The target is ferredoxin from Corynebacterium falsenii.

Target sequence: MPKTPQPQTPQPRPTTNRESNTTPPVQQYRLQIDMTHCRARGACIDFLPSTLTDDDDGYPVARSARGNLRRGVPVAASDIERARAAERSCPRRAVIITDITPPLQG

Starting minibinder sequence: SVEREARETIEAHAALVKDEDELRDWIDDYTDEVLAKYAKSPKERKRYGRMIWRIHVPQFPLFRARQ

In silico complex, binder last:
């Protein structure tokens, strides 16, 4: 008698937490600076003085002690408009704003 | 002065250029020209670069003046 293979159970569920009445998450953004493109023009620092300062050569540096602009730092909600302006004005396109808002469950 | 010369140059060019990418490319080249001509130290490179960008930012019509 042929033997029916047992079902395997390798279907990991995509997300474990779902809620029936959802509120959209607060918009969350990350700021990164591509240092291979940055040429220290400094407009981003003027747009984001609470997040960025400059070094002796004019390159942006995160104000937070553990901030790393290559990996990214969070953008405060009050700064999102200014962060987008920094991204738009940078002539090297070195300012990268990434939407990290968690997706809504569908 | 370097600042006055830059202001006049940047504002005149921005009056002629409507494309944001062209304006962005031009100001990057202009900044390098000013730094090469006038900046004698890292401190001056930083100061002139920031001065130029403070003059340039209001020239983007989509940033603030669009109503």
């Amino acid at each position: 008698m042929p033997k029916t293979p047992q079902p395997q159970t390798p279907q990991p569920r995509p997300t474990t937490n779902r809620e029936s009445n959802t509120t959209p998450p607060v918009q969350q953004y990350r700021l990164q600076i591509d240092m291979t493109h940055c040429r220290a023009r400094g407009a981003c620092i003027d747009f984001l003085p609470s997040t960025l300062t400059d070094d002796d050569d004019g390159y942006p540096v995160a104000r937070s002690a553990r901030g790393n602009l290559r990996r990214g730092v969070p953008v405060a909600a009050s700064d999102i408009e200014r962060a987008r302006a920094a991204e738009r004005s940078c002539p090297r396109r070195a300012v990268i704003i990434t939407d990290i808002t968690p997706p809504l469950q569908g | 002065s370097v600042e006055r010369e830059a202001r006049e140059t940047i504002e005149a060019h921005a009056a002629l250029v409507k494309d944001e990418d062209e304006l962005r490319d031009w100001i990057d080249d202009y900044t390098d020209e000013v730094l090469a001509k006038y900046a004698k130290s890292p401190k001056e490179r930083k100061r002139y670069g920031r001065m130029i960008w403070r003059i340039h930012v209001p020239q983007f019509p989509l940033f603030r003046a669009r109503q």

Every structure and binding outcome here comes from a computer prediction, and none is an experimental measurement.

## Mutant 1: positions 28 and 62

We change D to E at position 28 and L to K at position 62. On the binder's second helix, D28 pairs with the target's R41 and R92, hydrogen-bonds to the R41 backbone and touches P91. L62, on the fourth helix, rests against target R88. Once both mutations are in, predicted affinity is lower. The complex is too uncertain to read new contacts from, and we can't apportion the blame.

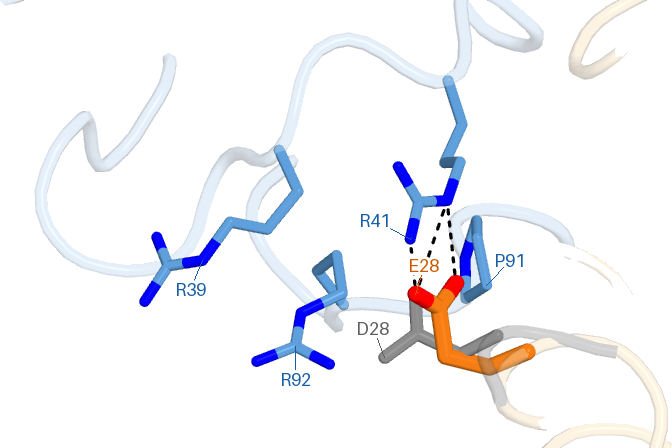
D to E at position 28 near target R39, R41, P91 and R92, with the old side chain gray, the new one orange and target residues blue. Each close-up shows one of several predicted models, with close polar atoms joined by dashes; the description keeps to bonds found in a majority of the models.

## Mutant 2: positions 50 and 54

On the third helix, we change R to N at position 50 and R to H at position 54. Both arginines form salt bridges with target D46, and binder R50 also reaches target D54 and G42. In this variant, the modelled interaction is greatly weakened. No reliable placement emerges, but shorter, largely neutral side chains presumably serve this acidic patch poorly.

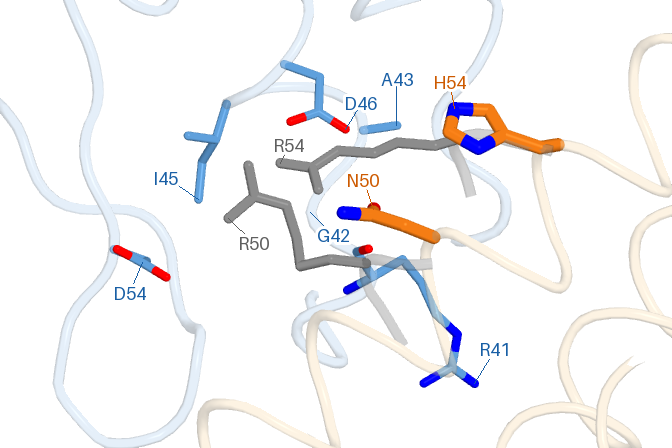
R to N at position 50 and R to H at position 54, with target R41, G42, A43, I45, D46 and D54.

## Mutant 3: position 27

Next is I to A at position 27, where the second-helix isoleucine just grazes target P91. Carrying alanine, the binder is predicted to attach far more firmly, and this becomes the parent. A27 has no persistent contact with the target, while binder R24 loses target C90 and binder W53 loses target A43. The contacts don't explain the gain; perhaps a small, helix-friendly residue lets the helices settle better.

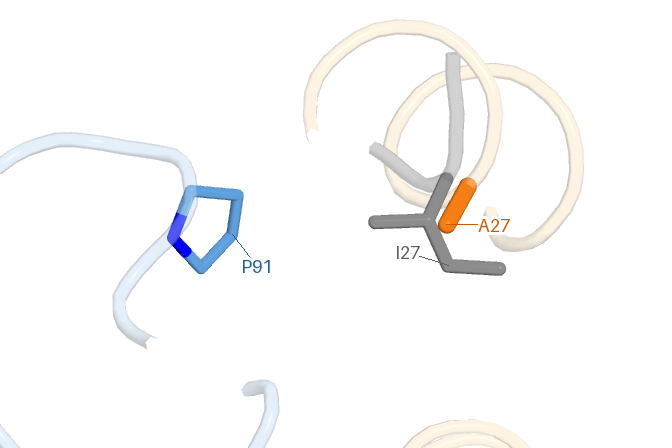
I to A at position 27, beside target P91.

## Mutant 4: position 35

We change L to E at position 35, a second-helix residue that brushes target R41. What this does to predicted binding is weaken it sharply. E35 does form a salt bridge with R41, but binder R50 loses touch with target I45. The leucine may support the binder's own core, in which case an extra ion pair is poor compensation.

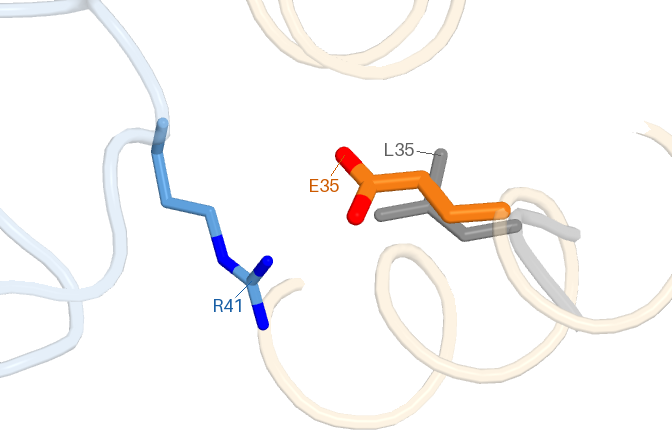
L to E at position 35, beside target R41.

## Mutant 5: position 31

Here the mutation is T to P at position 31, where the threonine lies against target R41. For this variant, we'd expect binding to be much weaker than the parent's. The model cannot place the binder with confidence. Proline lacks the amide hydrogen a helix needs, so it probably distorts the stretch that faces R41.

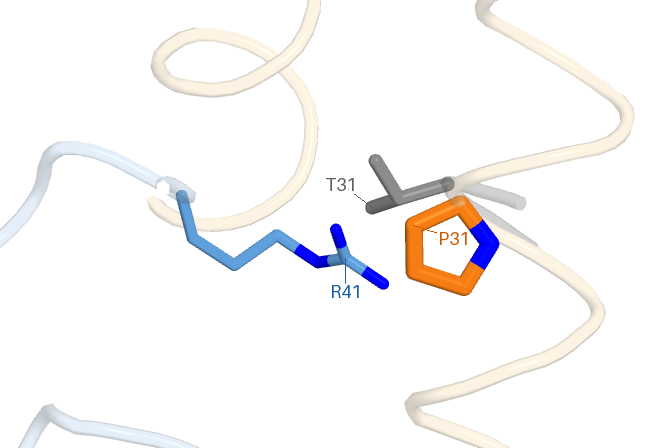
T to P at position 31, beside target R41.

## Mutant 6: position 28

We try D to A at position 28. In this parent, the aspartate pairs with target R39, R41 and R92, bonds to the R41 backbone and touches P91. Once alanine is in the sequence, computed affinity is far lower. Only the P91 contact survives. Binder D32 also loses target R39, though binder D25 picks up target R93. A methyl group leaves the arginine cluster without its central counter-charge, which likely accounts for much of the loss.

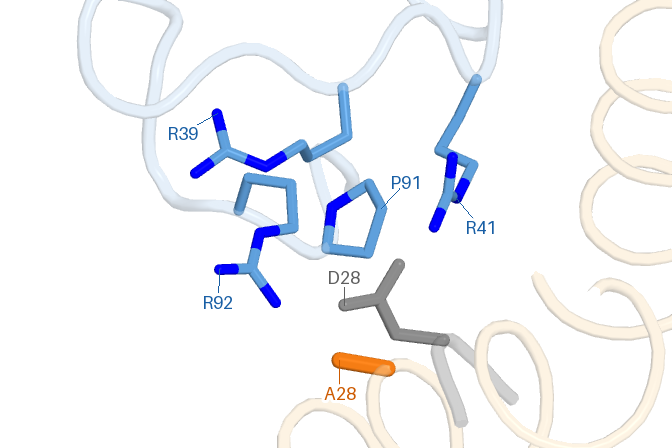
D to A at position 28, with target R39, R41, P91 and R92.

## Mutant 7: positions 28 and 60

This mutant combines D to N at position 28, amid the same target arginines, with F to M at position 60, a loop residue touching target S89. The predicted interaction is greatly weakened. M60 keeps S89, and binder V57 now reaches it too. N28 makes only a hydrogen bond to the target's P91 backbone, and binder D32 again loses target R39. Losing the charge is the likelier cause, although the methionine may contribute.

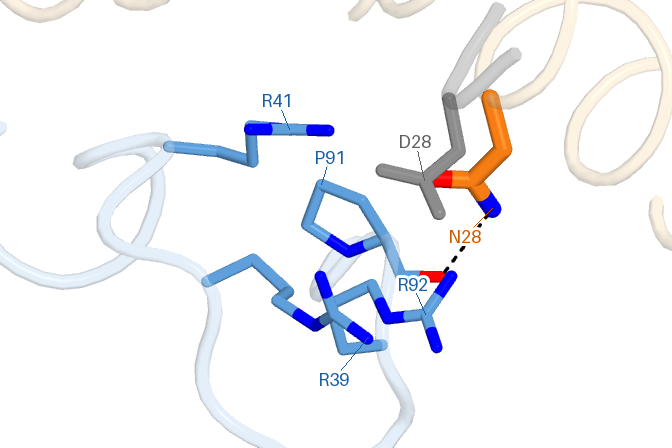
D to N at position 28, with target R39, R41, P91 and R92.

## Mutant 8: position 17

We change V to A at position 17, in a binder loop with no lasting target contact. Carrying this mutation, the binder is expected to attach less firmly. A17 also stays clear of the target, so the interface offers no explanation. The valine may help hold the binder's fold together.

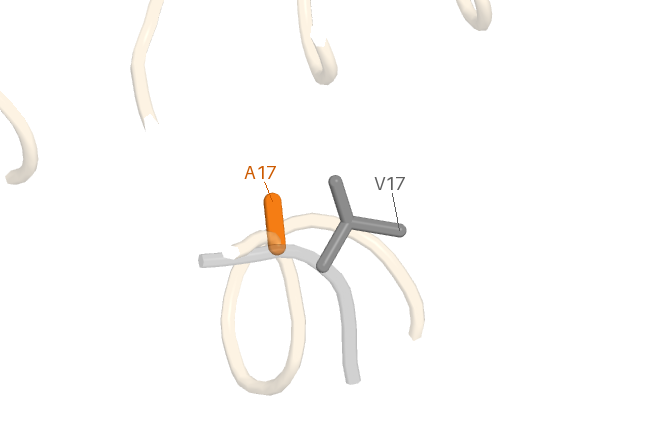
V to A at position 17, with no target residue near enough to draw.

## Mutant 9: position 32

Now we change D to P at position 32, whose carboxylate pairs with target R39 and R41. The computed effect on binding is to weaken it. P32 merely skims R41. It gives up the charge and probably strains the second helix, and either could account for the drop.

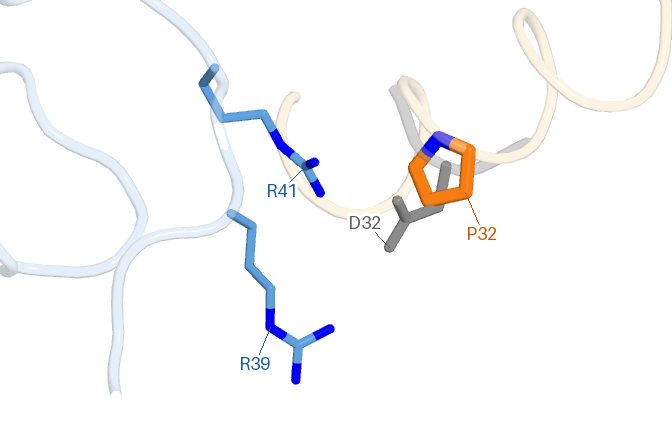
D to P at position 32, with target R39 and R41.

## Mutant 10: position 28

D to E at position 28 now comes alone, replacing the aspartate that engages the target's arginine cluster and R41 backbone. We'd expect binding to be much weaker than the parent's. E28 still pairs with target R39, R41 and R92 and lies against P91 and R92, but the backbone hydrogen bond is gone. Charge alone appears insufficient: the extra methylene probably spoils the carboxylate's fit.

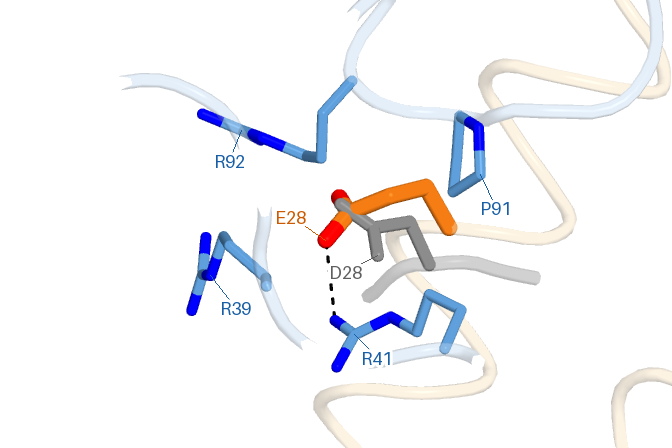
D to E at position 28, with target R39, R41, P91 and R92.

## Mutant 11: position 49

We change G to S at position 49, where the third helix passes lightly by target R41. Once serine is in the sequence, predicted affinity is far higher, and we carry it forward. S49 nestles against R41 and hydrogen-bonds to its backbone. Binder K46 gains target D56, and binder W53 regains target A43. Serine plausibly fills a small gap while making the helix less flexible than glycine does.

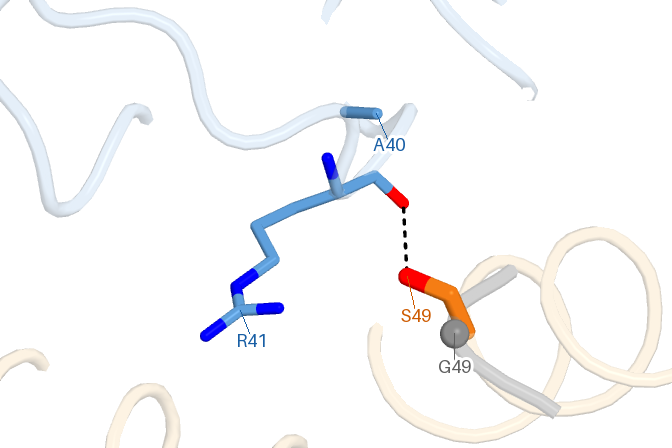
G to S at position 49, with target A40 and R41.

## Mutant 12: position 28

On the new parent, we repeat D to E at position 28, where the aspartate holds target R41, including its backbone, along with R92 and P91. In this variant, the modelled interaction is greatly weakened. E28 touches P91 and R92 but pairs only with R41, again without the backbone bond, and binder K46 loses target D56. The site seems to need aspartate's shorter reach in this background too.

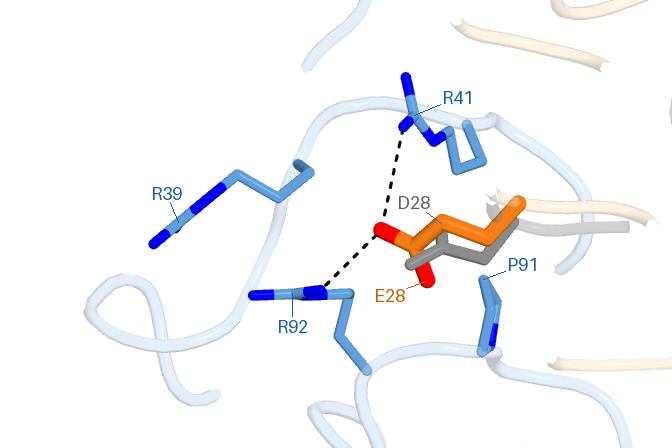
D to E at position 28, with target R39, R41, P91 and R92.

## Mutant 13: positions 53 and 56

Both mutations are on the third helix: W to M at position 53 and H to F at position 56. W53 lies against target R41, A43 and P91, while H56 has no regular partner on the target. Carrying both, the binder is predicted to attach more firmly, making this the parent.

M53 keeps the tryptophan's partners, and F56 grazes target S89. Binder D21 adds a backbone hydrogen bond with target R93, binder D25 pairs with that arginine, and binder D28 shifts its nonpolar contact from target P91 to R92. Binder R54 lies less snugly against target D46, and S49 loses its hydrogen bond, so that bond seems dispensable. The two new side chains may seat the helices better, but neither can be credited alone.

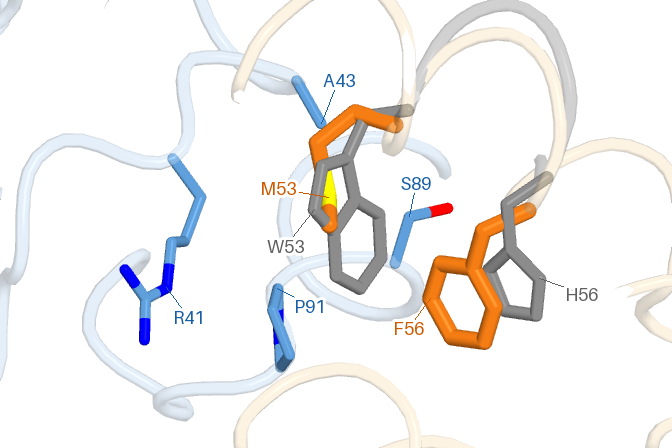
W to M at position 53 and H to F at position 56, with target R41, A43, S89 and P91.

## Mutant 14: positions 46 and 53

We change K to E at position 46 and M to L at position 53. Binder K46 pairs with target D54, bonds to the D55 backbone and runs along D56, D57 and G58; binder M53 touches target R41, A43 and P91. What the pair does to predicted binding is weaken it. L53 keeps the same partners, and binder S49 recovers its hydrogen bond. But E46 puts a negative charge beside target D54, binder R50 loses that aspartate, and binder V57 loses target S89. Repulsion is the natural suspect, though the leucine isn't tested separately.

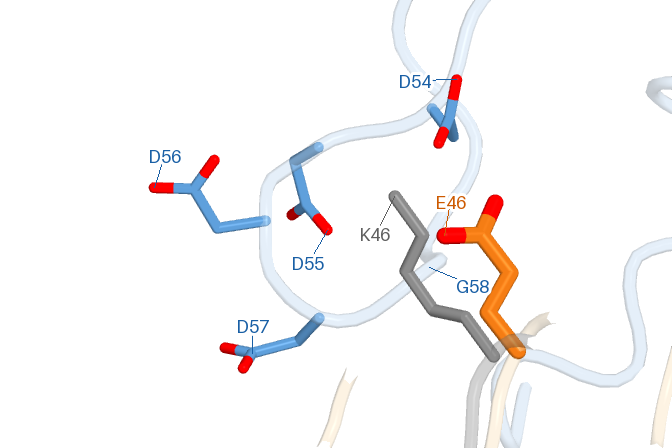
K to E at position 46, with target D54, D55, D56, D57 and G58.

## Mutant 15: position 24

Next is R to Y at position 24. This second-helix arginine bonds to the target's R88 backbone and touches P91, but sits near the positive charges of R88 and R93. For this variant, we'd expect binding on par with the parent's, and the parent stays. Y24 keeps the backbone bond and lies against P91 and R93. Binder D21 loses its backbone bond with R93, while binder S49 trades side-on contact with target R41 for hydrogen bonds to the A40 and R41 backbone. Any relief from repulsion may be offset by these shifts.

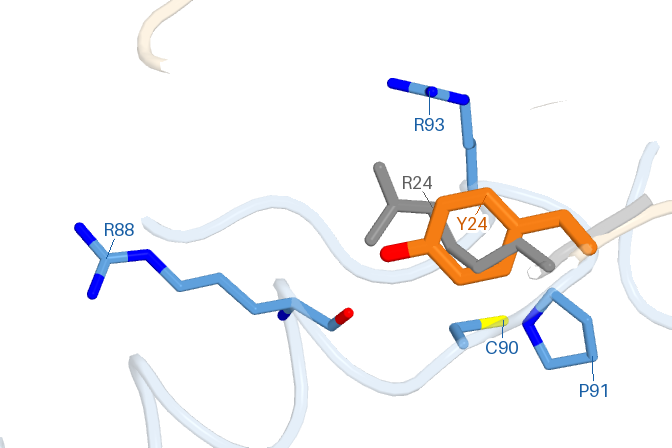
R to Y at position 24, with target R88, C90, P91 and R93.

## Mutant 16: position 42

We change P to K at position 42, on the third helix, where the proline skims target D56 and D57. Once lysine is in the sequence, computed affinity is essentially unchanged, so we keep the proline. K42 forms a salt bridge with D57, but an ion pair at the rim probably earns little in competition with water.

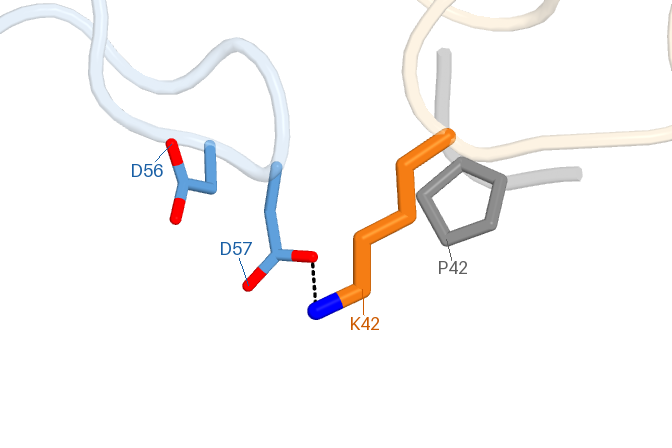
P to K at position 42, with target D56 and D57.

## Mutant 17: positions 20 and 32

Here we change E to Q at position 20 and D to E at position 32. Binder E20 pairs with target R88, and binder D32 with target R39 and R41. In this variant, the predicted interaction is roughly preserved, and the parent stands. Q20 bonds to the R88 backbone, while E32 keeps R41 but loses R39. Binder R24 gains bonds to the target's E87 and C90 backbone, and binder D21 and D28 lose their backbone bonds. These exchanges may cancel, and they suggest that D28's backbone bond is only part of why aspartate is preferred there.

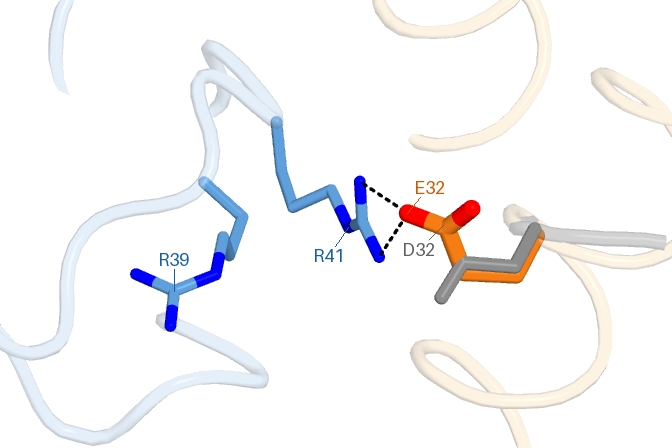
D to E at position 32, with target R39 and R41.

## What the target wants

The best design is mutant 13, predicted to bind far better than the start. It carries I to A at position 27, G to S at 49, W to M at 53 and H to F at 56.

Final sequence: SVEREARETIEAHAALVKDEDELRDWADDYTDEVLAKYAKSPKERKRYSRMIMRIFVPQFPLFRARQ

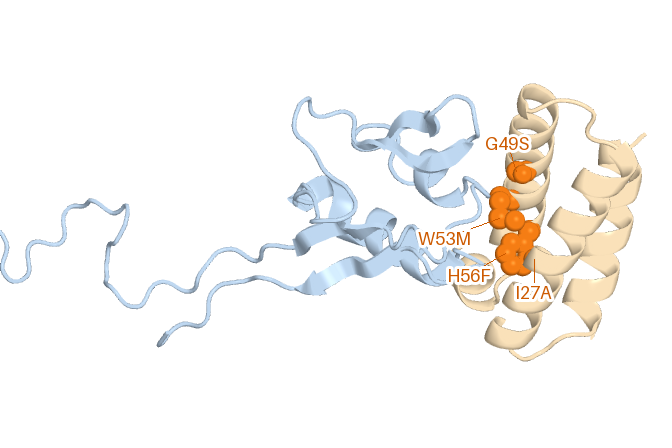
The whole final complex, with the target pale blue, the binder pale orange and side chains that differ from the start as orange spheres.

The predictions favor an acidic second helix facing the target's R39, R41, R92 and R93. Binder position 28 needs aspartate above all, with D21, D25 and D32 in support. The third helix should offer positive side chains, K46, R50 and R54, to the target's D46 and its acidic stretch from D54 to D57.

Between the charged patches, the models prefer small residues at binder positions 27 and 49, alanine and serine, and the combination of M53 and F56. Binder V57, F60, L62 and F63 cover the target surface around F47, A85, R88 and S89, though none is tested alone. Binder positions 24 and 42 tolerate the substitutions tried, as do 20 and 32 together.

The predictions argue against lengthening or neutralizing binder D28, putting proline at 31 or 32, stripping or reversing the third helix's positive charges, and replacing V17 with alanine or L35 with glutamate. An added salt bridge is no guarantee of better predicted binding; the largest gains come from small side chains that appear to improve the fit.